# Side-chain chemistry of a minibinder against YbdF

A binder for this site on YbdF, an uncharacterized protein from Escherichia coli O157:H7, faced a mixed surface. Aromatic rings lay among charged and polar groups, many on loops. Covering nonpolar surface is generally favorable, but a polar group stripped of water needs a replacement partner.

Target sequence: MDKQSLHETAKRLALELPFVELCWPFGPEFDVFKIGGKIFMLSSELRGVPFINLKSDPQKSLLNQQIYPSIKPGYHMNKKHWISVYPGEEISEALLRDLINDSWNLVVDGLAKRDQKRVRPG

Starting binder: PSPEFIAELREQLRILGSLIAVFLRYLEEHRRIGAENSSDDAKQYIEIAKGIVAGSAKDIIELIREQ

Predicted starting complex, target first:
Amino acid sequence: MDKQSLHETAKRLALELPFVELCWPFGPEFDVFKIGGKIFMLSSELRGVPFINLKSDPQKSLLNQQIYPSIKPGYHMNKKHWISVYPGEEISEALLRDLINDSWNLVVDGLAKRDQKRVRPG
Amino acid sequence: PSPEFIAELREQLRILGSLIAVFLRYLEEHRRIGAENSSDDAKQYIEIAKGIVAGSAKDIIELIREQ
């Protein structure tokens, strides 16, 4: 996944998920994606290098950081529960989709049961 | 100091200032509403906002140290 594609691909994949809201609660420099009022994805850049912050299970986070050089501890985020995904050849669209879906599901799992059923009909 | 360093420092300072202004507006709005019942959403916002502000400041320090 190159620098030019990371944000647009991540944005498209996130918006394909149910009930996702795109907003700017930290200002225009940070695209923020919410489900049920909670943030599951944040995208921004530093010094021209784009990154995507995602919630991740702590054990999966550590494993992914070992396997994928472009996956690092959450930039500006709680490093136990968040990862950062940077541009890199090993970051396929399929991997990015899995990571985004995992983050969405982790956040949904933390919602009240009624809200979980609302966003996961069927 | 190079023109590239000065431009990057100026941009990172601008971003930090914007982040602080947005965070202060959020805190004032929620104090005015009397939100002692912080929702889980507000708690997440505050945690992440603190992290982003602190991280932005750290980025500036690291940029200066690279010079």

All structures and outcomes here were predicted by computation, and none was checked by experiment.

Two binder helices formed the interface. Each trial made substitutions in the baseline, the best binder up to that point, initially the starting design.

## Trial 1: Y45I/A49V/I52Y

All three original residues touched target F26; binder Y45 also hydrogen-bonded to the target's P25 backbone, and I52 contacted target F30. The variant was predicted to stick worse than the baseline. Binder Y52 hydrogen-bonded to target S44 and N53 but left F26, while binder I45 lost the backbone bond. These losses may have outweighed the gains.

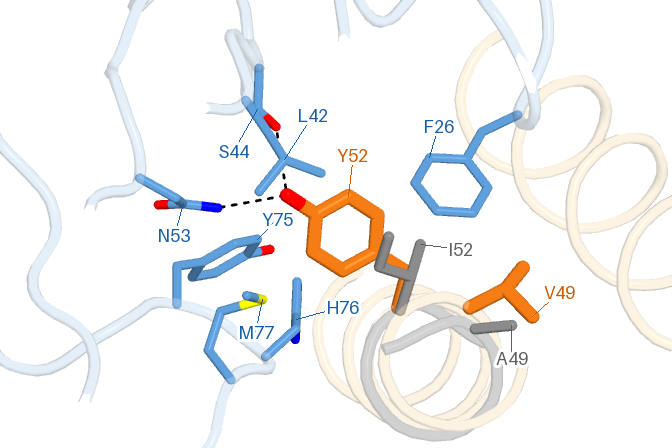
I52Y and A49V near target F26, S44 and N53, with old side chains gray, new ones orange and target residues blue. Throughout, dashed lines are the polar contacts of just the one model drawn; the text counts only contacts that most of the models share.

## Trial 2: Q12D/I48L/I52Y

Binder Q12 grazed target L46 and R47, I48 lay against target F26, I39 and M77, and I52 covered target F26 and F30. The combination was predicted to be strongly unfavorable for binding. No reliable bound arrangement emerged, so contacts could not explain the result.

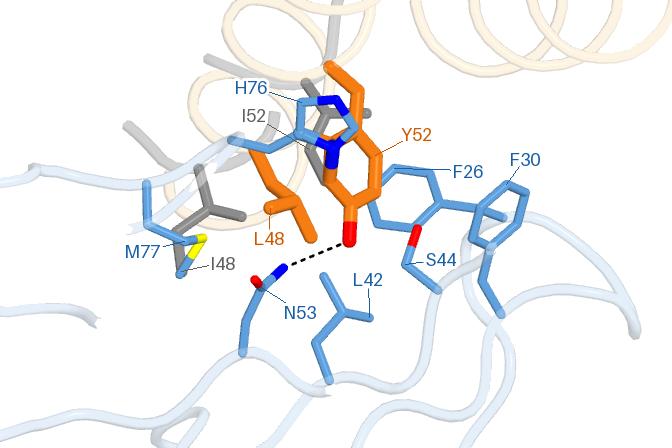
I48L and I52Y with target F26, F30 and M77.

## Trial 3: G55L

The backbone of binder G55 hydrogen-bonded to target H76. With leucine, predicted binding deteriorated sharply versus the baseline. The new side chain met target Y75 and H76, but the backbone bond disappeared, suggesting that bulk prevented the helix from approaching closely.

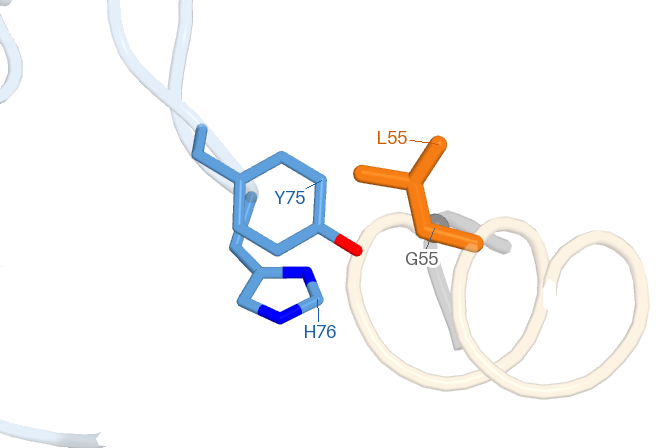
G55L beside target Y75 and H76.

## Trial 4: D41S/I52F/E66Q

Binder D41 and E66 formed salt bridges with target K38 and R47, respectively, while I52 touched target F26 and F30. Carrying these substitutions, the binder was impaired in modelled binding. Binder S41 hydrogen-bonded to target K34 and G37, and F52 left target F26 for L42 and H76. Losing both bridges, or the altered packing, could have been responsible.

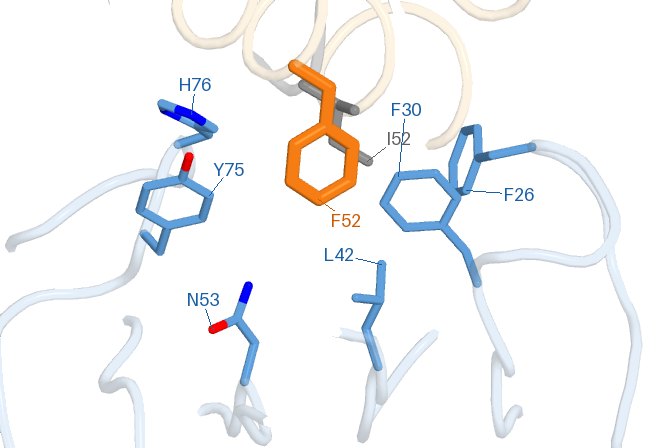
I52F among target F26, F30, L42 and H76.

## Trial 5: D40E

Binder D40 only brushed target K38. The variant was expected to stick about as well as the baseline, which was retained. Glutamate made the same marginal contact, so preserving the charge at this peripheral position probably changed little.

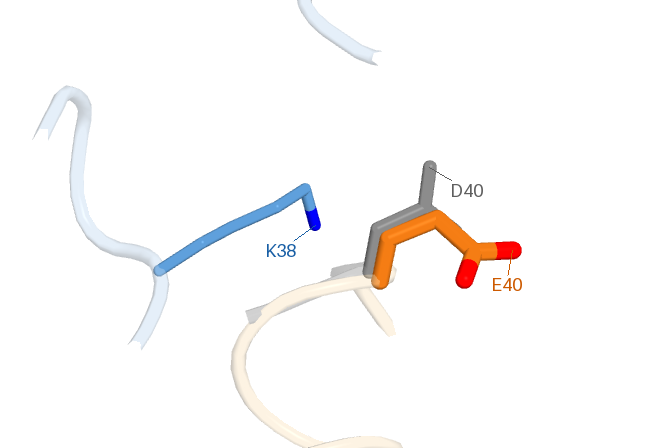
D40E beside target K38.

## Trial 6: G55T

Binder G55 held target H76 through its backbone. Threonine was computed to be slightly unfavorable for binding. It contacted target Y75 and H76 and hydrogen-bonded to the latter. Its smaller size and polarity may explain why it cost less than leucine.

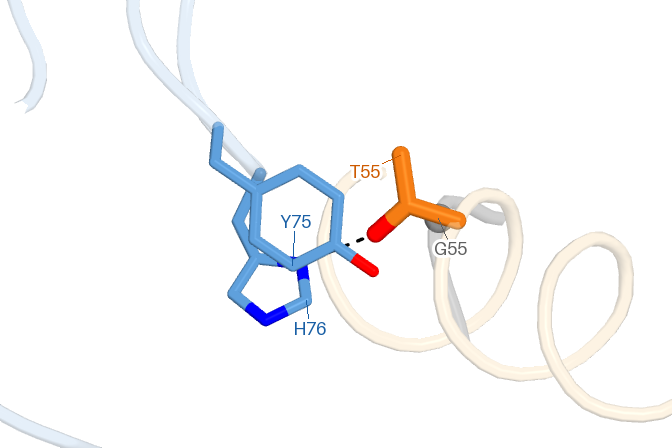
G55T with target Y75 and H76.

## Trial 7: V22I/Q44E/I48M

Binder V22 touched target F26, Q44 met target K38 and I39, and I48 covered target F26, I39 and M77. Predicted binding held roughly steady, and the baseline stayed. Binder M48 kept the same partners, while E44 preserved a bond to the target's I39 backbone and formed a salt bridge with K38. That bridge perhaps offset the looser contact of binder I22.

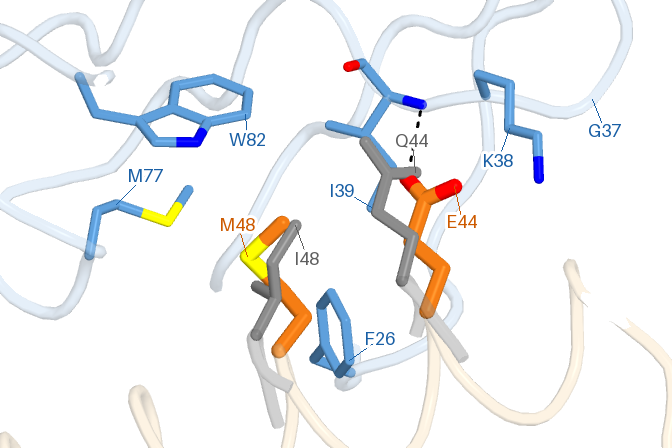
I48M and Q44E near target F26, K38, I39 and M77.

## Trial 8: I15R/D40S/L63D

Binder I15 rested on target E29, while D40 and L63 skimmed target K38 and R47, respectively. With these substitutions, modelled binding was impaired relative to the baseline. Binder R15 and D63 formed salt bridges with those neighbors, and S40 a hydrogen bond. However, binder L19 lost target F30 and V22 lost target F26, suggesting that polar gains did not repay lost packing.

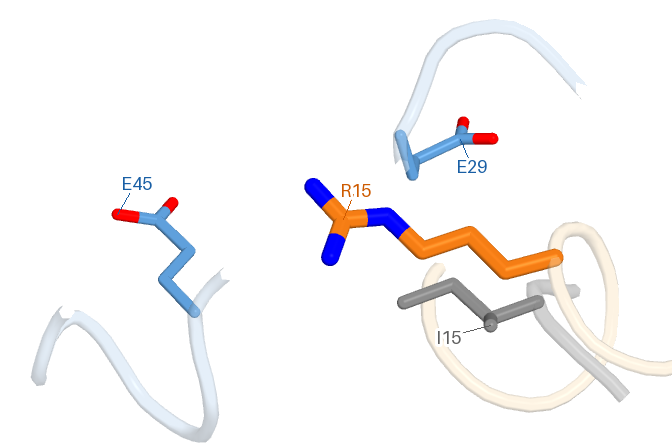
I15R near target E29 and E45.

## Trial 9: G51H/I52K/S56Q

Binder G51 and S56 scarcely reached target H76, and I52 lay on target F26 and F30. The variant was predicted to stick about as well as the baseline and was not kept. Binder H51 met target M77 and N78, and the Q56 backbone bonded to target H76, possibly compensating for the glancing contacts of binder K52.

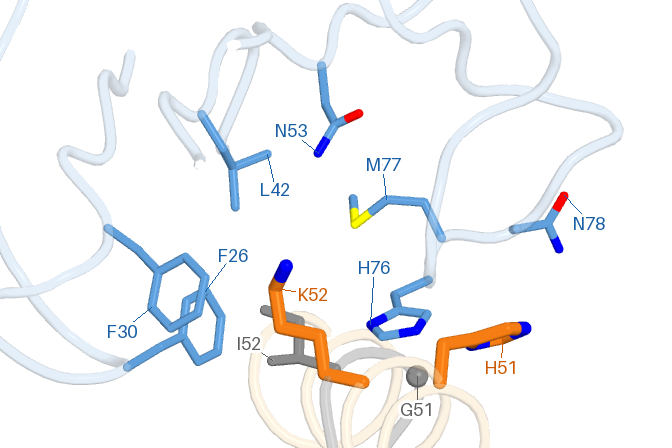
I52K and G51H with target F26, F30, M77 and N78.

## Trial 10: D40W

Binder D40 sat at the fringe of target K38. Tryptophan was predicted to be unfavorable for binding. It merely grazed target G37, while binder D41 and Q44 lost packing against target G37 and K38. The large ring may have disturbed its neighbors without finding a surface to cover.

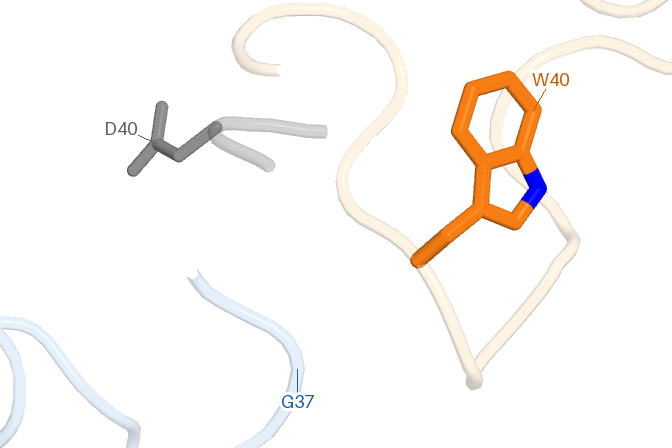
D40W near target G37, with the old binder superimposed on the new pose.

## Trial 11: D59L

Binder D59 touched target L46 and hydrogen-bonded to target Y75 and H76. Computed binding deteriorated versus the baseline. Leucine contacted target R47 instead, and its inability to accept those hydrogen bonds was the likely cost.

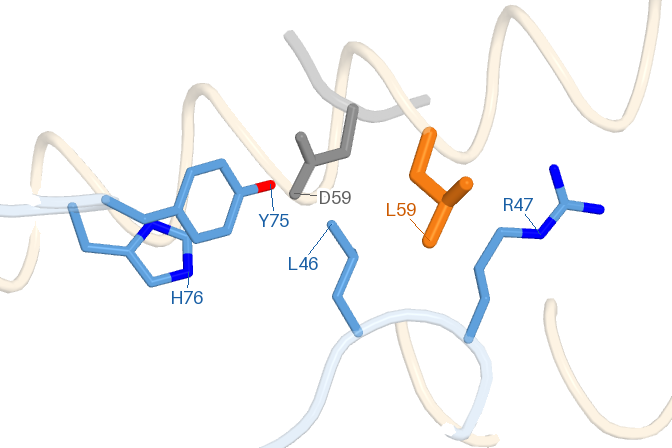
D59L among target L46, R47, Y75 and H76.

## Trial 12: D41E

Binder D41 contacted target G37 and paired with target K38. Carrying D41E, the binder was improved in predicted binding and became the baseline. Glutamate kept the G37 contact and formed a salt bridge with target K34, plausibly through its extra reach. Elsewhere, binder Y26 engaged target P25 and F26, though it had also done so in poorer variants.

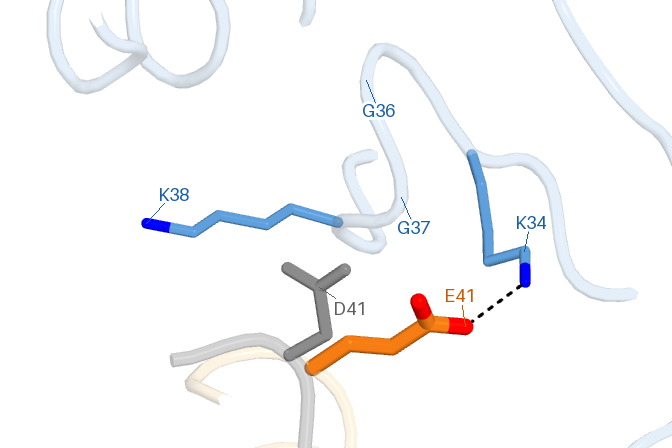
D41E with target K34, G37 and K38.

## Trial 13: F23L/Y26M/H30E

Binder Y26 touched target P25 and F26 and bonded to the P25 backbone; binder F23 and H30 had no stable target contacts. The variant was predicted to stick better than the baseline and replaced it. Binder M26 retained only target F26, L23 and E30 stayed unengaged, and E41 and Q44 gained packing against target K38. The contacts offered no clear explanation.

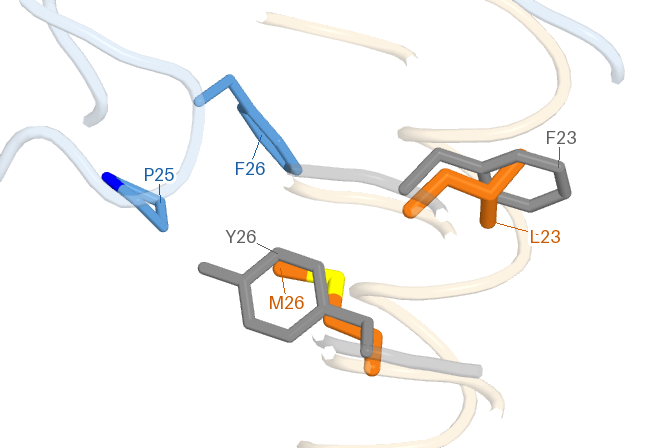
Y26M and F23L with target P25 and F26.

## Trial 14: G51S

Binder G51 made only slight contact with target H76. Serine was computed to be about neutral for binding and was not carried forward. It brushed target H76 and M77, suggesting that there was room here but little for serine to gain.

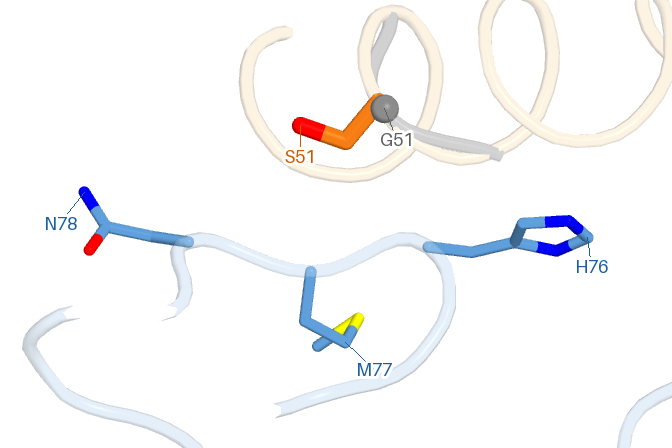
G51S near target H76, M77 and N78.

## Trial 15: I15L/L24R/I52L

Binder I15 contacted target E29, I52 covered target F26 and F30, and L24 had no lasting target partner. Predicted binding improved over the baseline, and all three substitutions were kept. Binder L15 additionally reached target F30, L52 held both rings, and R24 remained unengaged. Leucine branches farther from the backbone than isoleucine and may have fitted better, although no substitution was isolated.

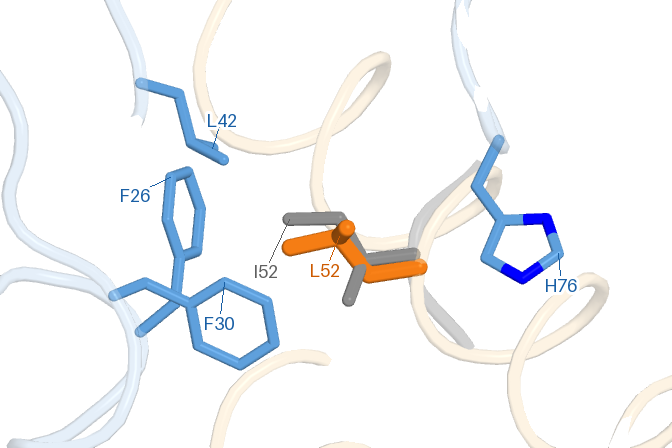
I52L among target F26, F30, L42 and H76.

## Trial 16: L15Y/Q44E/Y45M

Binder L15 touched target E29 and F30, Q44 bonded to the target's I39 backbone, and Y45 by now bonded to target K34. The binder carrying this set was greatly impaired in modelled binding. Its Y15 bonded to target S44, E44 paired with target K55, and M45 met target P25, F26 and I39. Both earlier hydrogen bonds vanished, which may have contributed, although Q44E had been tolerated in different company.

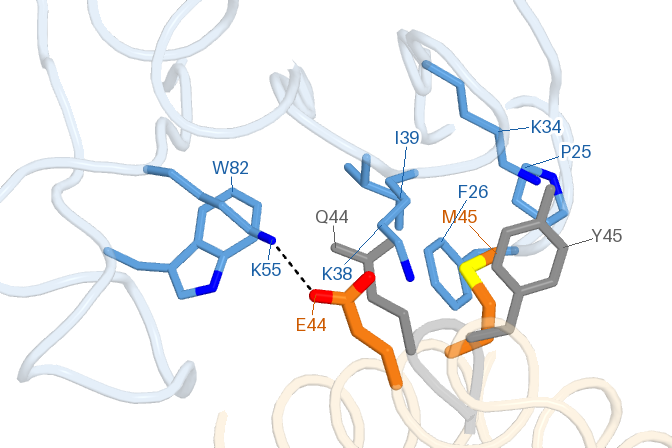
Y45M and Q44E near target P25, K34, I39 and K55.

## The final design

The best design came from trial 15 and carried I15L/F23L/L24R/Y26M/H30E/D41E/I52L. Its predicted binding was far better than that of the start.

Final sequence: PSPEFIAELREQLRLLGSLIAVLRRMLEEERRIGAENSSDEAKQYIEIAKGLVAGSAKDIIELIREQ

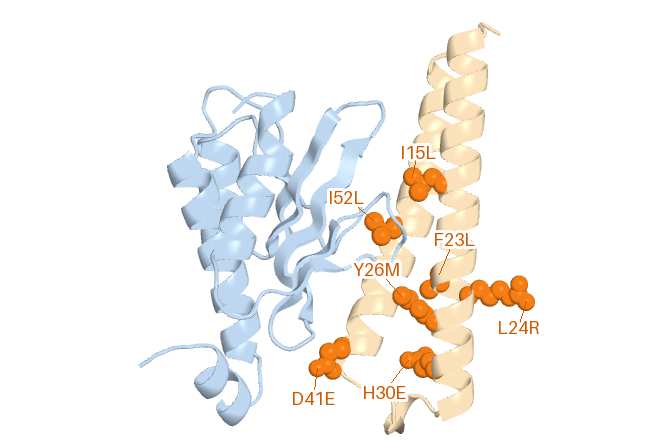
The final complex, with the target pale blue, the binder pale orange and side chains differing from the start as orange spheres.

## What this target wants from a binder

The predictions favored nonaromatic, hydrophobic side chains over target F26 and F30, supplied by binder L15, L19, V22, M26, I48, A49 and L52. Around these, they favored glutamate at binder position 41 and hydrogen bonds linking binder Q44 to the target's I39 backbone, Y45 to target K34, and D59 to target Y75 and H76. Binder R14 and E66 retained salt bridges with target E29 and R47, though neither was tested alone.

On the binder, the predictions argued against bulk in place of G55, tryptophan at 40 and leucine at 59. Aromatic rings at 52 and replacements of Y45 also accompanied poorer predicted binding, but only within combinations, so their individual costs remained uncertain.